The target is a DUF6265 domain-containing protein from an unclassified Sphingomonas, possibly a single domain of it: MPLAATGSDDNTGLPEWLAGRWCGADGPQGQTCETWQQAAGGTMLGTSQTVKDGKTVAFEFLRITLEGGIAVYLPQPGGNPPVPFRAVAGKEGVTFVNAAHDYPQRIQYRRVSDMLTAEISLADGSKAMRWTFNRVH

The starting binder is a nanobody of 119 residues: EVQLVESGGGLVQPGGSLTLSCAASGSDIDMYDMAWYRQAPGKKRELVAGITIDGSTDYMDSVKGRFTISRDNAKNSVYLQMNSLRAEDTAVYYCAAIFISSGSILRYWGQGTLVTVSS

Modelled complex:
Amino acid sequence: MPLAATGSDDNTGLPEWLAGRWCGADGPQGQTCETWQQAAGGTMLGTSQTVKDGKTVAFEFLRITLEGGIAVYLPQPGGNPPVPFRAVAGKEGVTFVNAAHDYPQRIQYRRVSDMLTAEISLADGSKAMRWTFNRVH
Amino acid sequence: EVQLVESGGGLVQPGGSLTLSCAASGSDIDMYDMAWYRQAPGKKRELVAGITIDGSTDYMDSVKGRFTISRDNAKNSVYLQMNSLRAEDTAVYYCAAIFISSGSILRYWGQGTLVTVSS
């Protein structure tokens, strides 16, 4: 096993390109911003917050951790206990799966330049929903 | 946060009809997808019908053509018209408000209303 990622923090396998503040368009449901801290200690911490008419109407605490070298996405919508989604091999971005969950069963993030796309679906990709965010500098 | 209260359940004969109502408070439902779920004894809670923010509907196969979901955002309410009821429709019915985000789904549940279909 190579030692290519040695140091005080081993973040190999984390989607470090997620780091930043990402905001969607303001719309009838409000505006959602998702913020991801830089990876540290094998973990990325994040939040999601939706604001409508000057009020927070939804929020999430988010983590991506490493378990045996595999990234695990741990969303906590409204601060509720997390349901883990494990990273799977894919061509673009990062895809997390939990086939035992009712919905979603699949969560994908993709980044192109300053645009982040998030998609949720059933495991086979059906019932898909997508969000597009722009990076806020 | 949104609170949901279901009503309209009861005992009905096979082939009968019921209308379930779901009254929301604490938030306007125009920002949520809305759904009805049901749970029969010993079974997992299952999605029966859903209606999106923009009014698109979807139904589980066994209720298509018999059940109709609707929403009235002005009254902050959601309805399930249940026709041609069968014994297998017996369950506790739950209203759900669904806020779908890029990372996960946040569901708010009502307390449920019992529907019993029995001769």
């Amino acid at each position: 096993m190579p030692l290519a990622a040695t140091g005080s923090d081993d973040n190999t396998g984390l989607p470090e390109w997620l780091a930043g503040r990402w905001c969607g368009a303001d719309g009838p449901q409000g505006q959602t911003c998702e913020t991801w801290q830089q990876a540290a200690g094998g973990t990325m911490l994040g939040t999601s917050q939706t604001v409508k008419d000057g009020k927070t109407v939804a929020f999430e605490f988010l983590r991506i951790t490493l378990e045996g070298g595999i990234a695990v996405y741990l969303p906590q919508p409204g601060g509720n206990p997390p349901v883990p989604f494990r990273a799977v091999a894919g061509k673009e971005g990062v895809t997390f799966v939990n086939a035992a969950h009712d919905y979603p069963q699949r969560i994908q993030y993709r980044r192109v330049s300053d645009m982040l796309t998030a998609e949720i679906s059933l495991a086979d990709g059906s019932k898909a929903m997508r969000w597009t965010f722009n990076r806020v500098h | 946060e949104v609170q949901l209260v279901e009503s309209g359940g009861g005992l009905v004969q096979p082939g009968g009809s019921l209308t379930l109502s779901c009254a929301a408070s604490g938030s306007d439902i125009d920002m949520y997808d809305m759904a009805w779920y049901r749970q029969a004894p010993g079974k997992k809670r299952e999605l029966v019908a859903g209606i999106t923010i923009d009014g698109s509907t979807d139904y589980m196969d066994s209720v298509k053509g018999r059940f109709t979901i609707s929403r009235d955002n002005a009254k902050n309410s959601v309805y399930l018209q249940m026709n041609s009821l069968r014994a297998e429709d017996t369950a506790v019915y739950y209203c759900a408000a669904i806020f779908i985000s890029s990372g996960s789904i946040l569901r708010y549940w009502g307390q449920g209303t019992l529907v019993t279909v029995s001769s």

Residues are numbered sequentially along each chain, not by an antibody scheme. The site lies mostly on the target's strands, where hydrophobic residues such as Val57, Ile120 and Trp131 mingle with polar ones such as Glu34, Ser48 and Glu60. The nanobody meets it mainly through its third binding loop, CDR3, supported by CDR1 and CDR2. All structures and effects described here are computed predictions, and no binding has been measured.

## Round 1: Position 105

The change is aspartate in place of Ile105, a CDR3 residue resting against the target's Tyr103 and Pro104. Following it, the target is predicted to be bound less well than by the starting design. No reliable binding arrangement emerges, plausibly because a short, charged side chain is a poor partner for two rings. The start remains the working design, the best so far, on which each new variant is built.

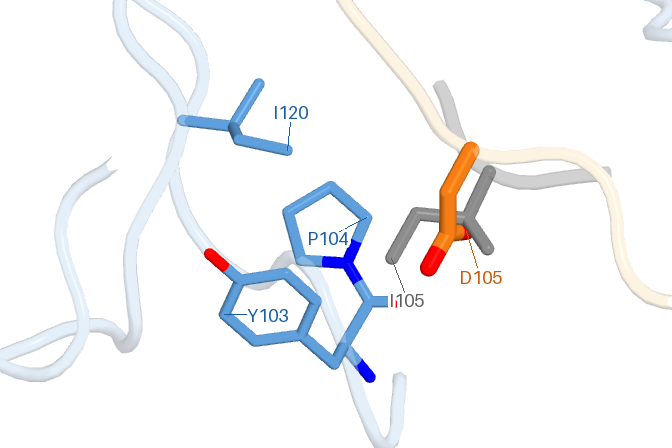
Aspartate in place of Ile105 near target Tyr103, Pro104 and Ile120, with the old side chain gray, the new one orange and target residues blue. Dashes in these pictures mark polar contacts in a single prediction; the text follows the consensus of the predictions, so the two can differ.

## Round 2: Position 107

This round puts lysine in place of Arg107, which forms a salt bridge from CDR3 to the target's Asp102. The predicted effect on binding is essentially nothing. Lysine keeps the charge but makes no lasting contact, suggesting that this bridge contributes little. The working design keeps arginine.

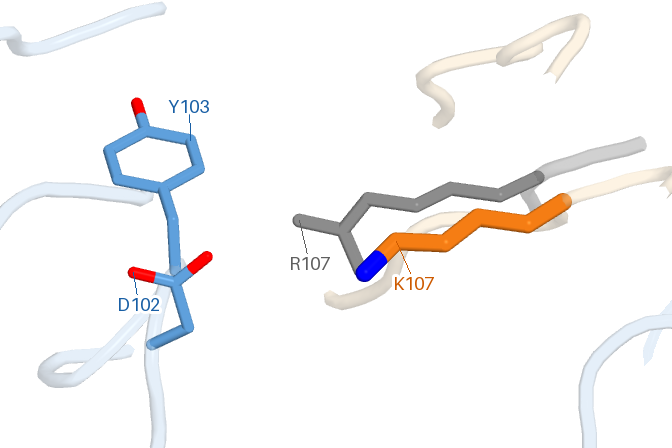
Lysine in place of Arg107, near target Asp102 and Tyr103.

## Round 3: Positions 100 and 102

CDR3 receives aspartate in place of Ile100 and valine in place of Ser102. The isoleucine lies against target Met129 and Trp131, while the serine touches target Trp131 and Phe133 and hydrogen-bonds to Glu34. After these changes, the binder is expected to hold the target more loosely than the working design does. Its placement becomes uncertain. Either charge on a hydrophobic patch or loss of the serine hydroxyl could be responsible.

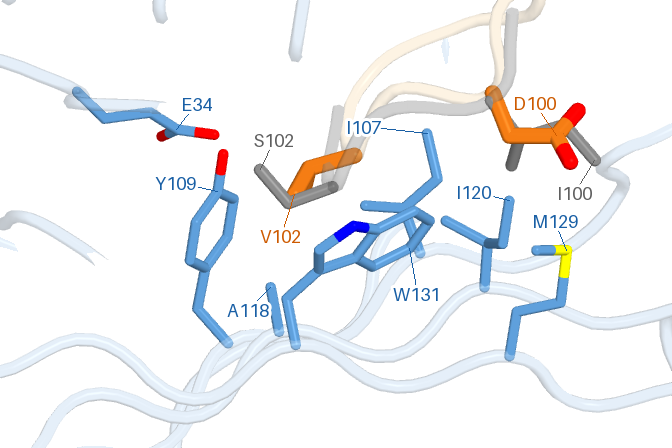
Aspartate in place of Ile100 and valine in place of Ser102, near target Glu34, Met129 and Trp131.

## Round 4: Positions 58, 102 and 104

The variant has glutamate in place of Asp58, glutamate in place of Ser102 and aspartate in place of Ser104. Asp58, in CDR2, has no steady partner; Ser102 meets target Glu34, Trp131 and Phe133; Ser104 touches target Pro75 and Pro77. Predicted affinity worsens, and no dependable complex is found. The new CDR3 acids may be repelled by the target's Glu34 and Glu60.

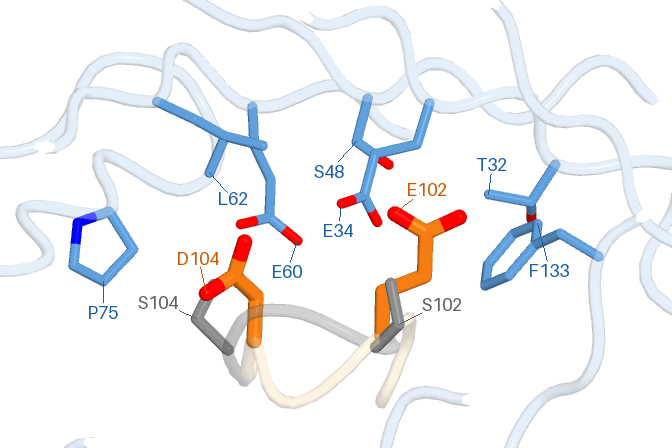
Glutamate in place of Ser102 and aspartate in place of Ser104, overlaid on the earlier pose near target Glu34, Glu60 and Pro75.

## Round 5: Position 101

Glutamate goes in place of Ser101, which hydrogen-bonds from CDR3 to the target's Glu60. Following this change, the target is predicted to be bound worse than by the working design. The binder has no clear placement, probably because a hydrogen bond gives way to two facing negative charges.

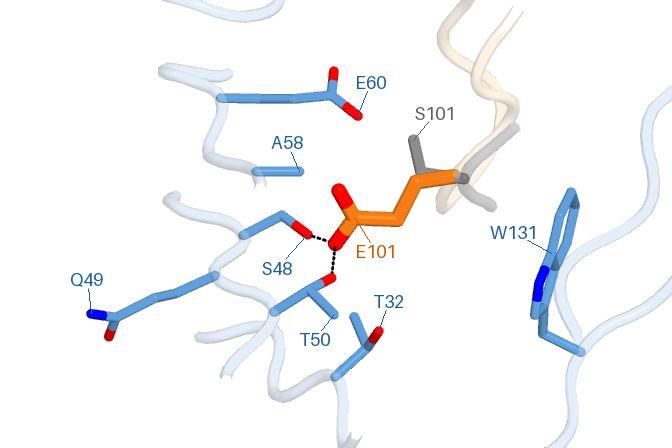
Glutamate in place of Ser101, near target Ser48, Thr50 and Glu60.

## Round 6: Positions 53, 58 and 104

The changes are methionine in place of Ile53, arginine in place of Asp58 and methionine in place of Ser104. In CDR2, Ile53 touches target Gln29 and Asp58 has no steady contact; Ser104 lies against target Pro75 and Pro77. Their effect is to improve predicted binding, and all three enter the working design.

Met53 still touches target Gln29, Arg58 sits near the like-charged target Lys127, and Met104 spreads across target Ser48, Ala58, Phe59 and Glu60. The binder's Ser101 and Ser102 lose their hydrogen bonds, while Ser102 gains target Thr32 and Ile105 gains target Ile120. Broader packing may explain the gain, but no single change can be credited.

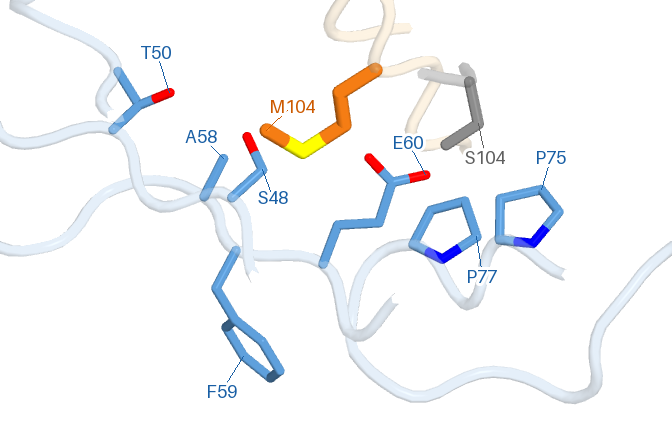
Methionine in place of Ser104, near target Ser48, Ala58, Phe59 and Glu60.

## Round 7: Position 103

Arginine goes in place of Gly103, a CDR3 residue that only grazes target Ile120 and Trp131. The binder is then predicted to hold on far more loosely than the working design. No trustworthy complex results, perhaps because the loop, as it sits here, has no room for so long a side chain.

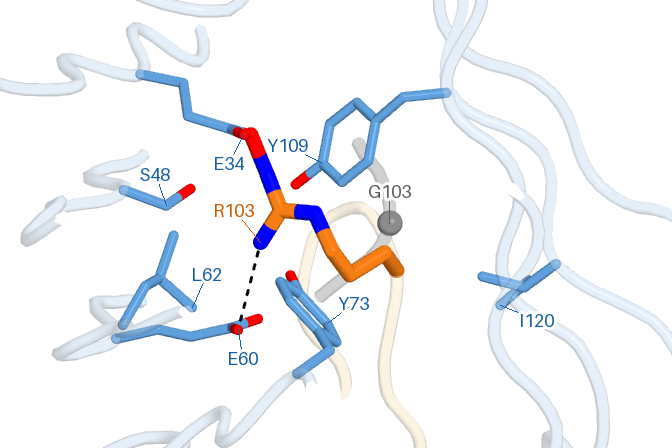
Arginine in place of Gly103, near target Glu34, Glu60 and Ile120.

## Round 8: Positions 30, 103 and 107

This variant carries glutamate in place of Asp30, tryptophan in place of Gly103 and histidine in place of Arg107. Asp30, in CDR1, brushes target Lys52; Gly103 brushes target Ile120 and Trp131; Arg107 now hydrogen-bonds to the backbone of target Tyr103. Computed affinity falls sharply, with no settled binding arrangement. Tryptophan's bulk is a plausible cause, though the other changes may contribute.

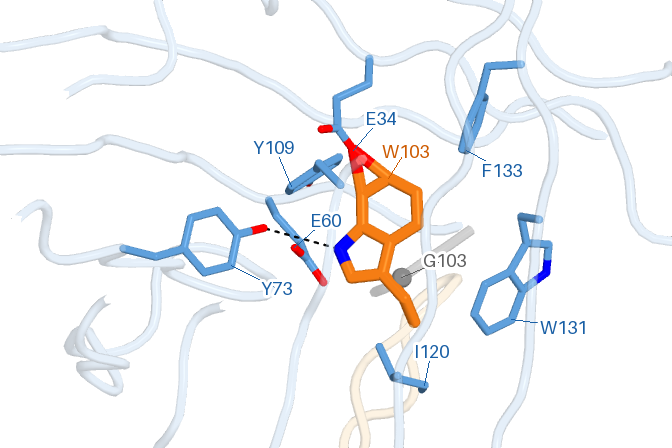
Tryptophan in place of Gly103, near target Tyr109, Ile120 and Trp131.

## Round 9: Position 53

The change is phenylalanine in place of Met53, which rests on the target's Gln29. Following it, the target is predicted to be bound better, and the working design adopts Phe53. The ring keeps that contact and adds target Pro28. A flat, rigid side chain probably covers this loop better than flexible methionine does.

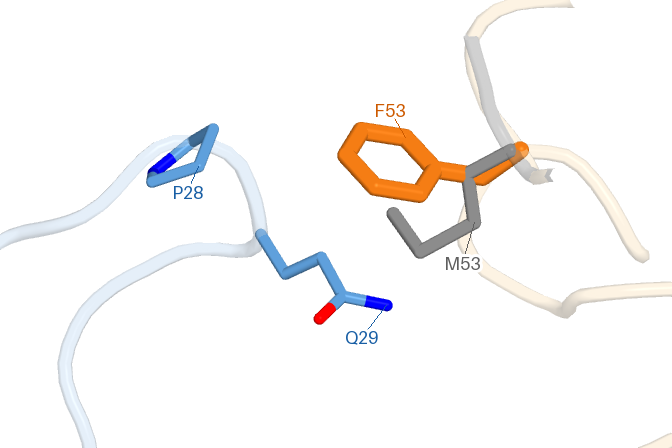
Phenylalanine in place of Met53 beside target Pro28 and Gln29, with the old binder overlaid on the new pose.

## Round 10: Position 103

With Phe53 present, arginine again goes in place of Gly103, which now lightly touches target Glu60 and Trp131. The effect is to reduce predicted binding greatly relative to the working design. The binder cannot be placed reliably, suggesting that the change in CDR2 does nothing to make room in CDR3.

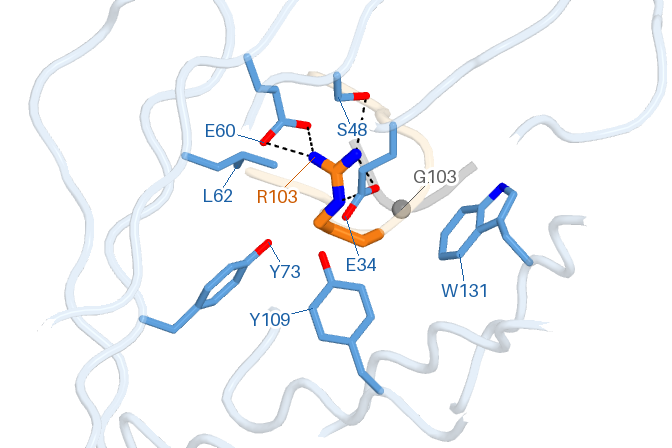
Arginine in place of Gly103, near target Glu34, Glu60 and Trp131.

## Round 11: Positions 28, 53 and 106

The round puts asparagine in place of Asp28, tyrosine in place of Phe53 and isoleucine in place of Leu106. Asp28, in CDR1, grazes target Lys55; Phe53 covers target Pro28 and Gln29; Leu106, in CDR3, meets target Ala58 and Pro77. Afterward, the modelled hold is far looser than the working design's. No credible complex emerges, and the contacts do not explain why such conservative changes cost so much.

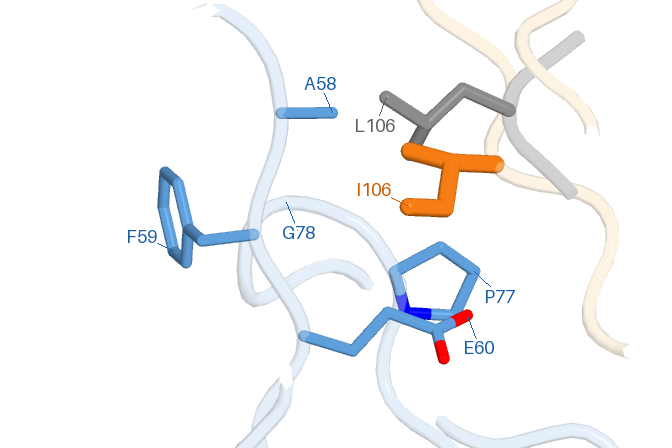
Isoleucine in place of Leu106, near target Ala58, Phe59 and Pro77.

## Round 12: Position 103

Isoleucine goes in place of Gly103, with its faint contacts to target Glu60 and Trp131. Predicted affinity drops steeply. Yet Ile103 nestles against target Tyr109, Ala118, Ile120 and Trp131, the binder's Ser101 gains a hydrogen bond to target Thr50, and its Met31 trades target Val57 for Lys52. The added contacts do not account for the loss; a branched residue may strain a loop shape that glycine permits.

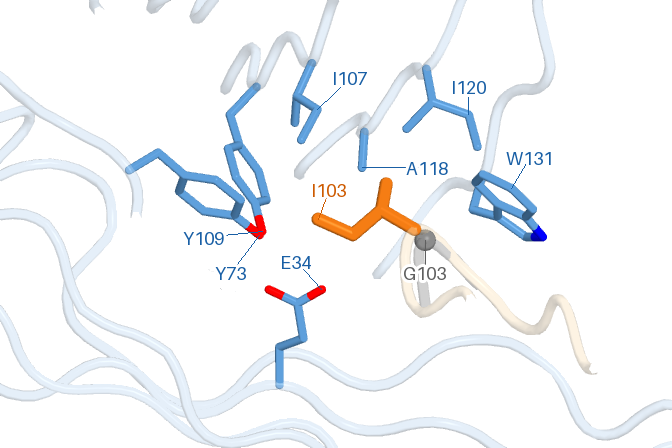
Isoleucine in place of Gly103, near target Tyr109, Ala118, Ile120 and Trp131.

## Round 13: Positions 53, 104 and 105

The changes are isoleucine in place of Phe53, serine in place of Met104 and valine in place of Ile105. On the target, the first old residue covers Pro28 and Gln29, the second Ser48 and Ala58 through Glu60, and the third Pro104 and Ile120. Following these changes, the target is predicted to be bound far worse than by the working design.

The binder shifts. Its Ser104 touches target Pro75 and, like Ser101, hydrogen-bonds to target Glu60. Val105 meets target Tyr103 and Pro104, while Ile53 scarcely reaches target Gln29. Three smaller side chains probably surrender more in packing than the hydrogen bonds repay.

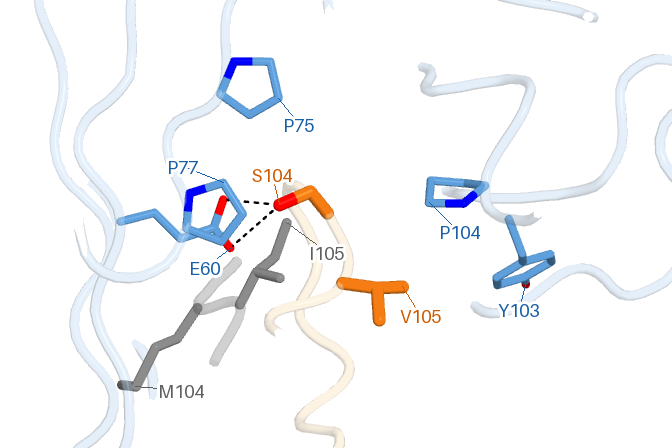
Serine in place of Met104 and valine in place of Ile105 near target Glu60, Pro75 and Pro104, with the old binder overlaid on the new pose.

## Round 14: Positions 53, 102 and 107

The variant has leucine in place of Phe53, leucine in place of Ser102 and glutamine in place of Arg107. Phe53 covers target Pro28 and Gln29; Ser102 touches target Thr32, Trp131 and Phe133; Arg107 bonds to target Asp102 and the Tyr103 backbone. The effect is a large reduction in predicted binding.

The nanobody docks differently. Leu53 has no steady partner, Leu102 skims target Glu60 and Ile107, and the binder's Gln107 moves to target Gly27, Gln29 and Gly30. Leucine may be too large for the serine's niche, although its effect is not isolated.

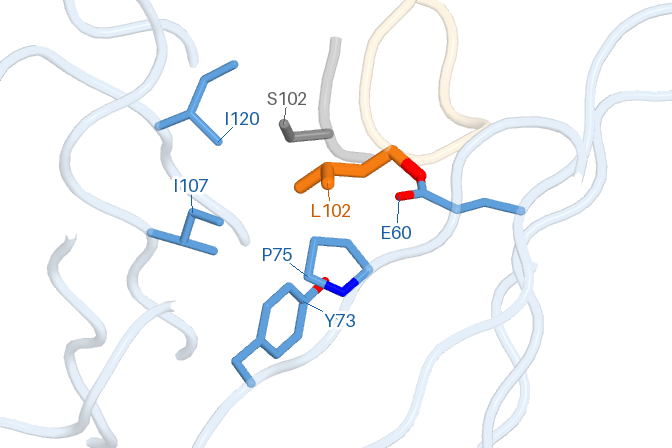
Leucine in place of Ser102 near target Glu60 and Ile107, with the old binder overlaid on the new pose.

## Round 15: Positions 103 and 104

CDR3 receives arginine in place of Gly103 and serine in place of Met104. The glycine grazes target Glu60 and Trp131, and the methionine covers target Ser48 and Ala58 through Glu60. After these changes, the binder is predicted to hold on far more tightly, and both join the working design.

In a shifted pose, Arg103 forms salt bridges with target Glu34 and Glu60, hydrogen-bonds to target Ser48 and Tyr73, and lies against target Leu62, Pro75 and Ile107. Arginine suits this pocket, offering a positive tip to the acids and a hydrocarbon stem to the nonpolar residues. Ser104 hydrogen-bonds to target Glu60 and touches Pro77. These gains apparently outweigh the approach of the binder's Asp28 and Asp30 to target Asp53.

This variant differs from that of round 10 only at position 104, so arginine's benefit depends on its neighbor. Methionine probably obstructs it by occupying the target's Ser48 and Glu60.

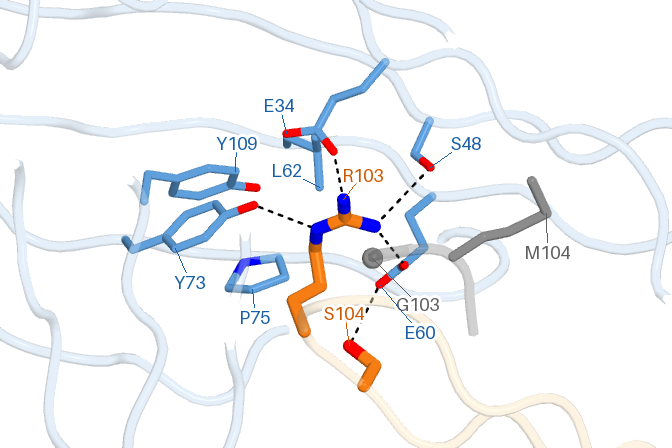
Arginine in place of Gly103 and serine in place of Met104 near target Glu34, Ser48, Glu60 and Tyr73, with the old binder overlaid on the new pose.

## Round 16: Positions 30, 103 and 104

The changes are phenylalanine in place of Asp30, asparagine in place of Arg103 and glycine in place of Ser104. Asp30 lies near target Asp53, Arg103 bridges target Glu34 and Glu60, and Ser104 meets target Glu60 and Pro77. Computed affinity is much worse.

Phe30 rests on target Lys52, and Gly104 makes only glancing contacts. Asn103 hydrogen-bonds to target Glu34, Tyr73 and Tyr109 but cannot form salt bridges. The missing charge is a likely contributor, alongside the lost serine hydroxyl.

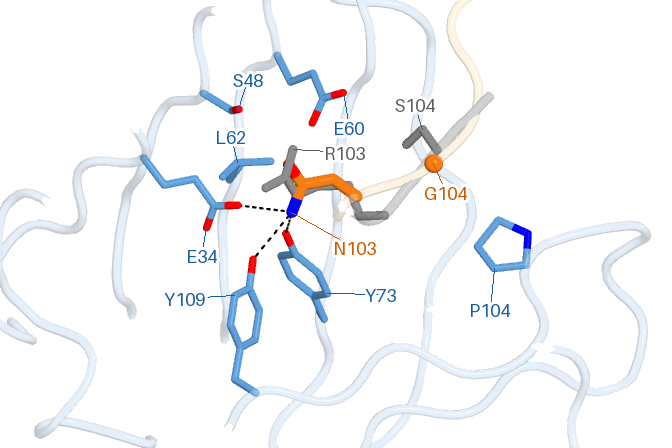
Asparagine in place of Arg103 and glycine in place of Ser104, near target Glu34, Glu60, Tyr73 and Tyr109.

## Round 17: Positions 31, 53 and 103

This round puts leucine in place of Met31, isoleucine in place of Phe53 and proline in place of Arg103. Met31, in CDR1, touches target Gln29, Lys52 and Val57; Phe53 covers target Pro28 and Gln29; Arg103 fills the acidic pocket. Following these changes, the target is expected to be bound far worse than by the working design.

The pose shifts, and Leu31 keeps most of methionine's contacts. Ile53 loses target Pro28, however, and Pro103 meets only target Ala118. Losing the arginine's network probably matters, though the three effects cannot be separated.

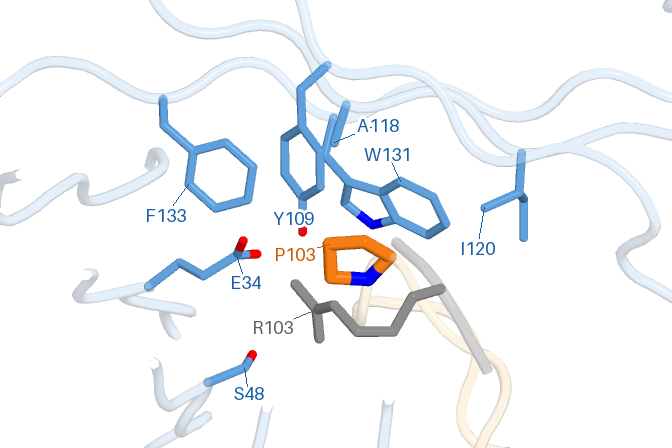
Proline in place of Arg103, near target Glu34, Ala118 and Trp131.

## Round 18: Positions 32, 33 and 105

The variant carries histidine in place of Tyr32, leucine in place of Asp33 and glutamate in place of Ile105. In CDR1, Tyr32 rests on target Val57 and hydrogen-bonds to its backbone, while Asp33 brushes target Gln29. Ile105 lies against target Tyr103. The effect is to reduce predicted binding severely, leaving no reliable complex. An acid at position 105 may again be unsuitable, as in round 1, but the CDR1 changes could also be costly.

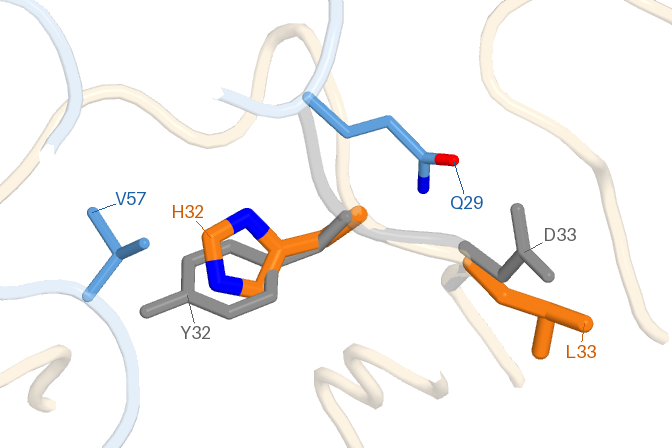
Histidine in place of Tyr32 and leucine in place of Asp33, overlaid on the earlier pose near target Gln29 and Val57.

## The design and its target

The best design overall is that of round 15, predicted to bind far better than the start. It has phenylalanine in place of Ile53, arginine in place of Asp58 and arginine in place of Gly103, and its interface is modelled with confidence.

Its sequence is: EVQLVESGGGLVQPGGSLTLSCAASGSDIDMYDMAWYRQAPGKKRELVAGITFDGSTRYMDSVKGRFTISRDNAKNSVYLQMNSLRAEDTAVYYCAAIFISSRSILRYWGQGTLVTVSS

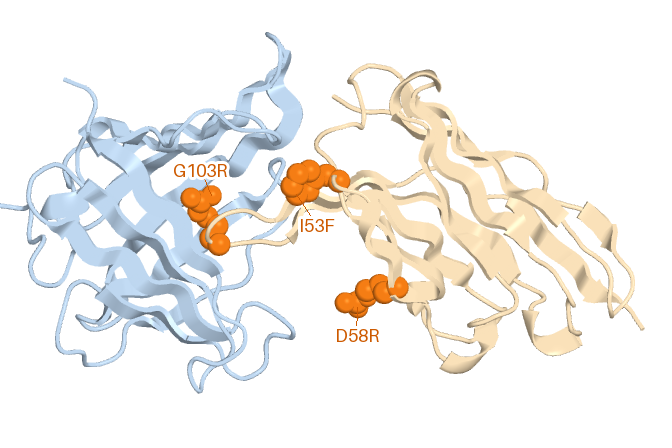
The whole final complex, with the target pale blue, the binder pale orange and side chains that differ from the start as orange spheres.

The predictions favor a binder whose CDR3 places Arg103 against the target's Glu34 and Glu60, with a small serine beside it at position 104. Around this pair, the favored design keeps serines at 101 and 102 and hydrophobic side chains at 99, 100, 105 and 106. In CDR2, phenylalanine at 53 is preferred for covering the target's Pro28 and Gln29, while Met31 and Tyr32 in CDR1 hold the target's Val57. Binder position 107 accepts lysine in the starting design, and Arg58 has no demonstrated benefit of its own.

The predictions disfavor acids in the contacting stretch of CDR3, most clearly at 101 and 105, and large side chains at 103 while methionine occupies 104. Those two neighboring positions are best chosen together.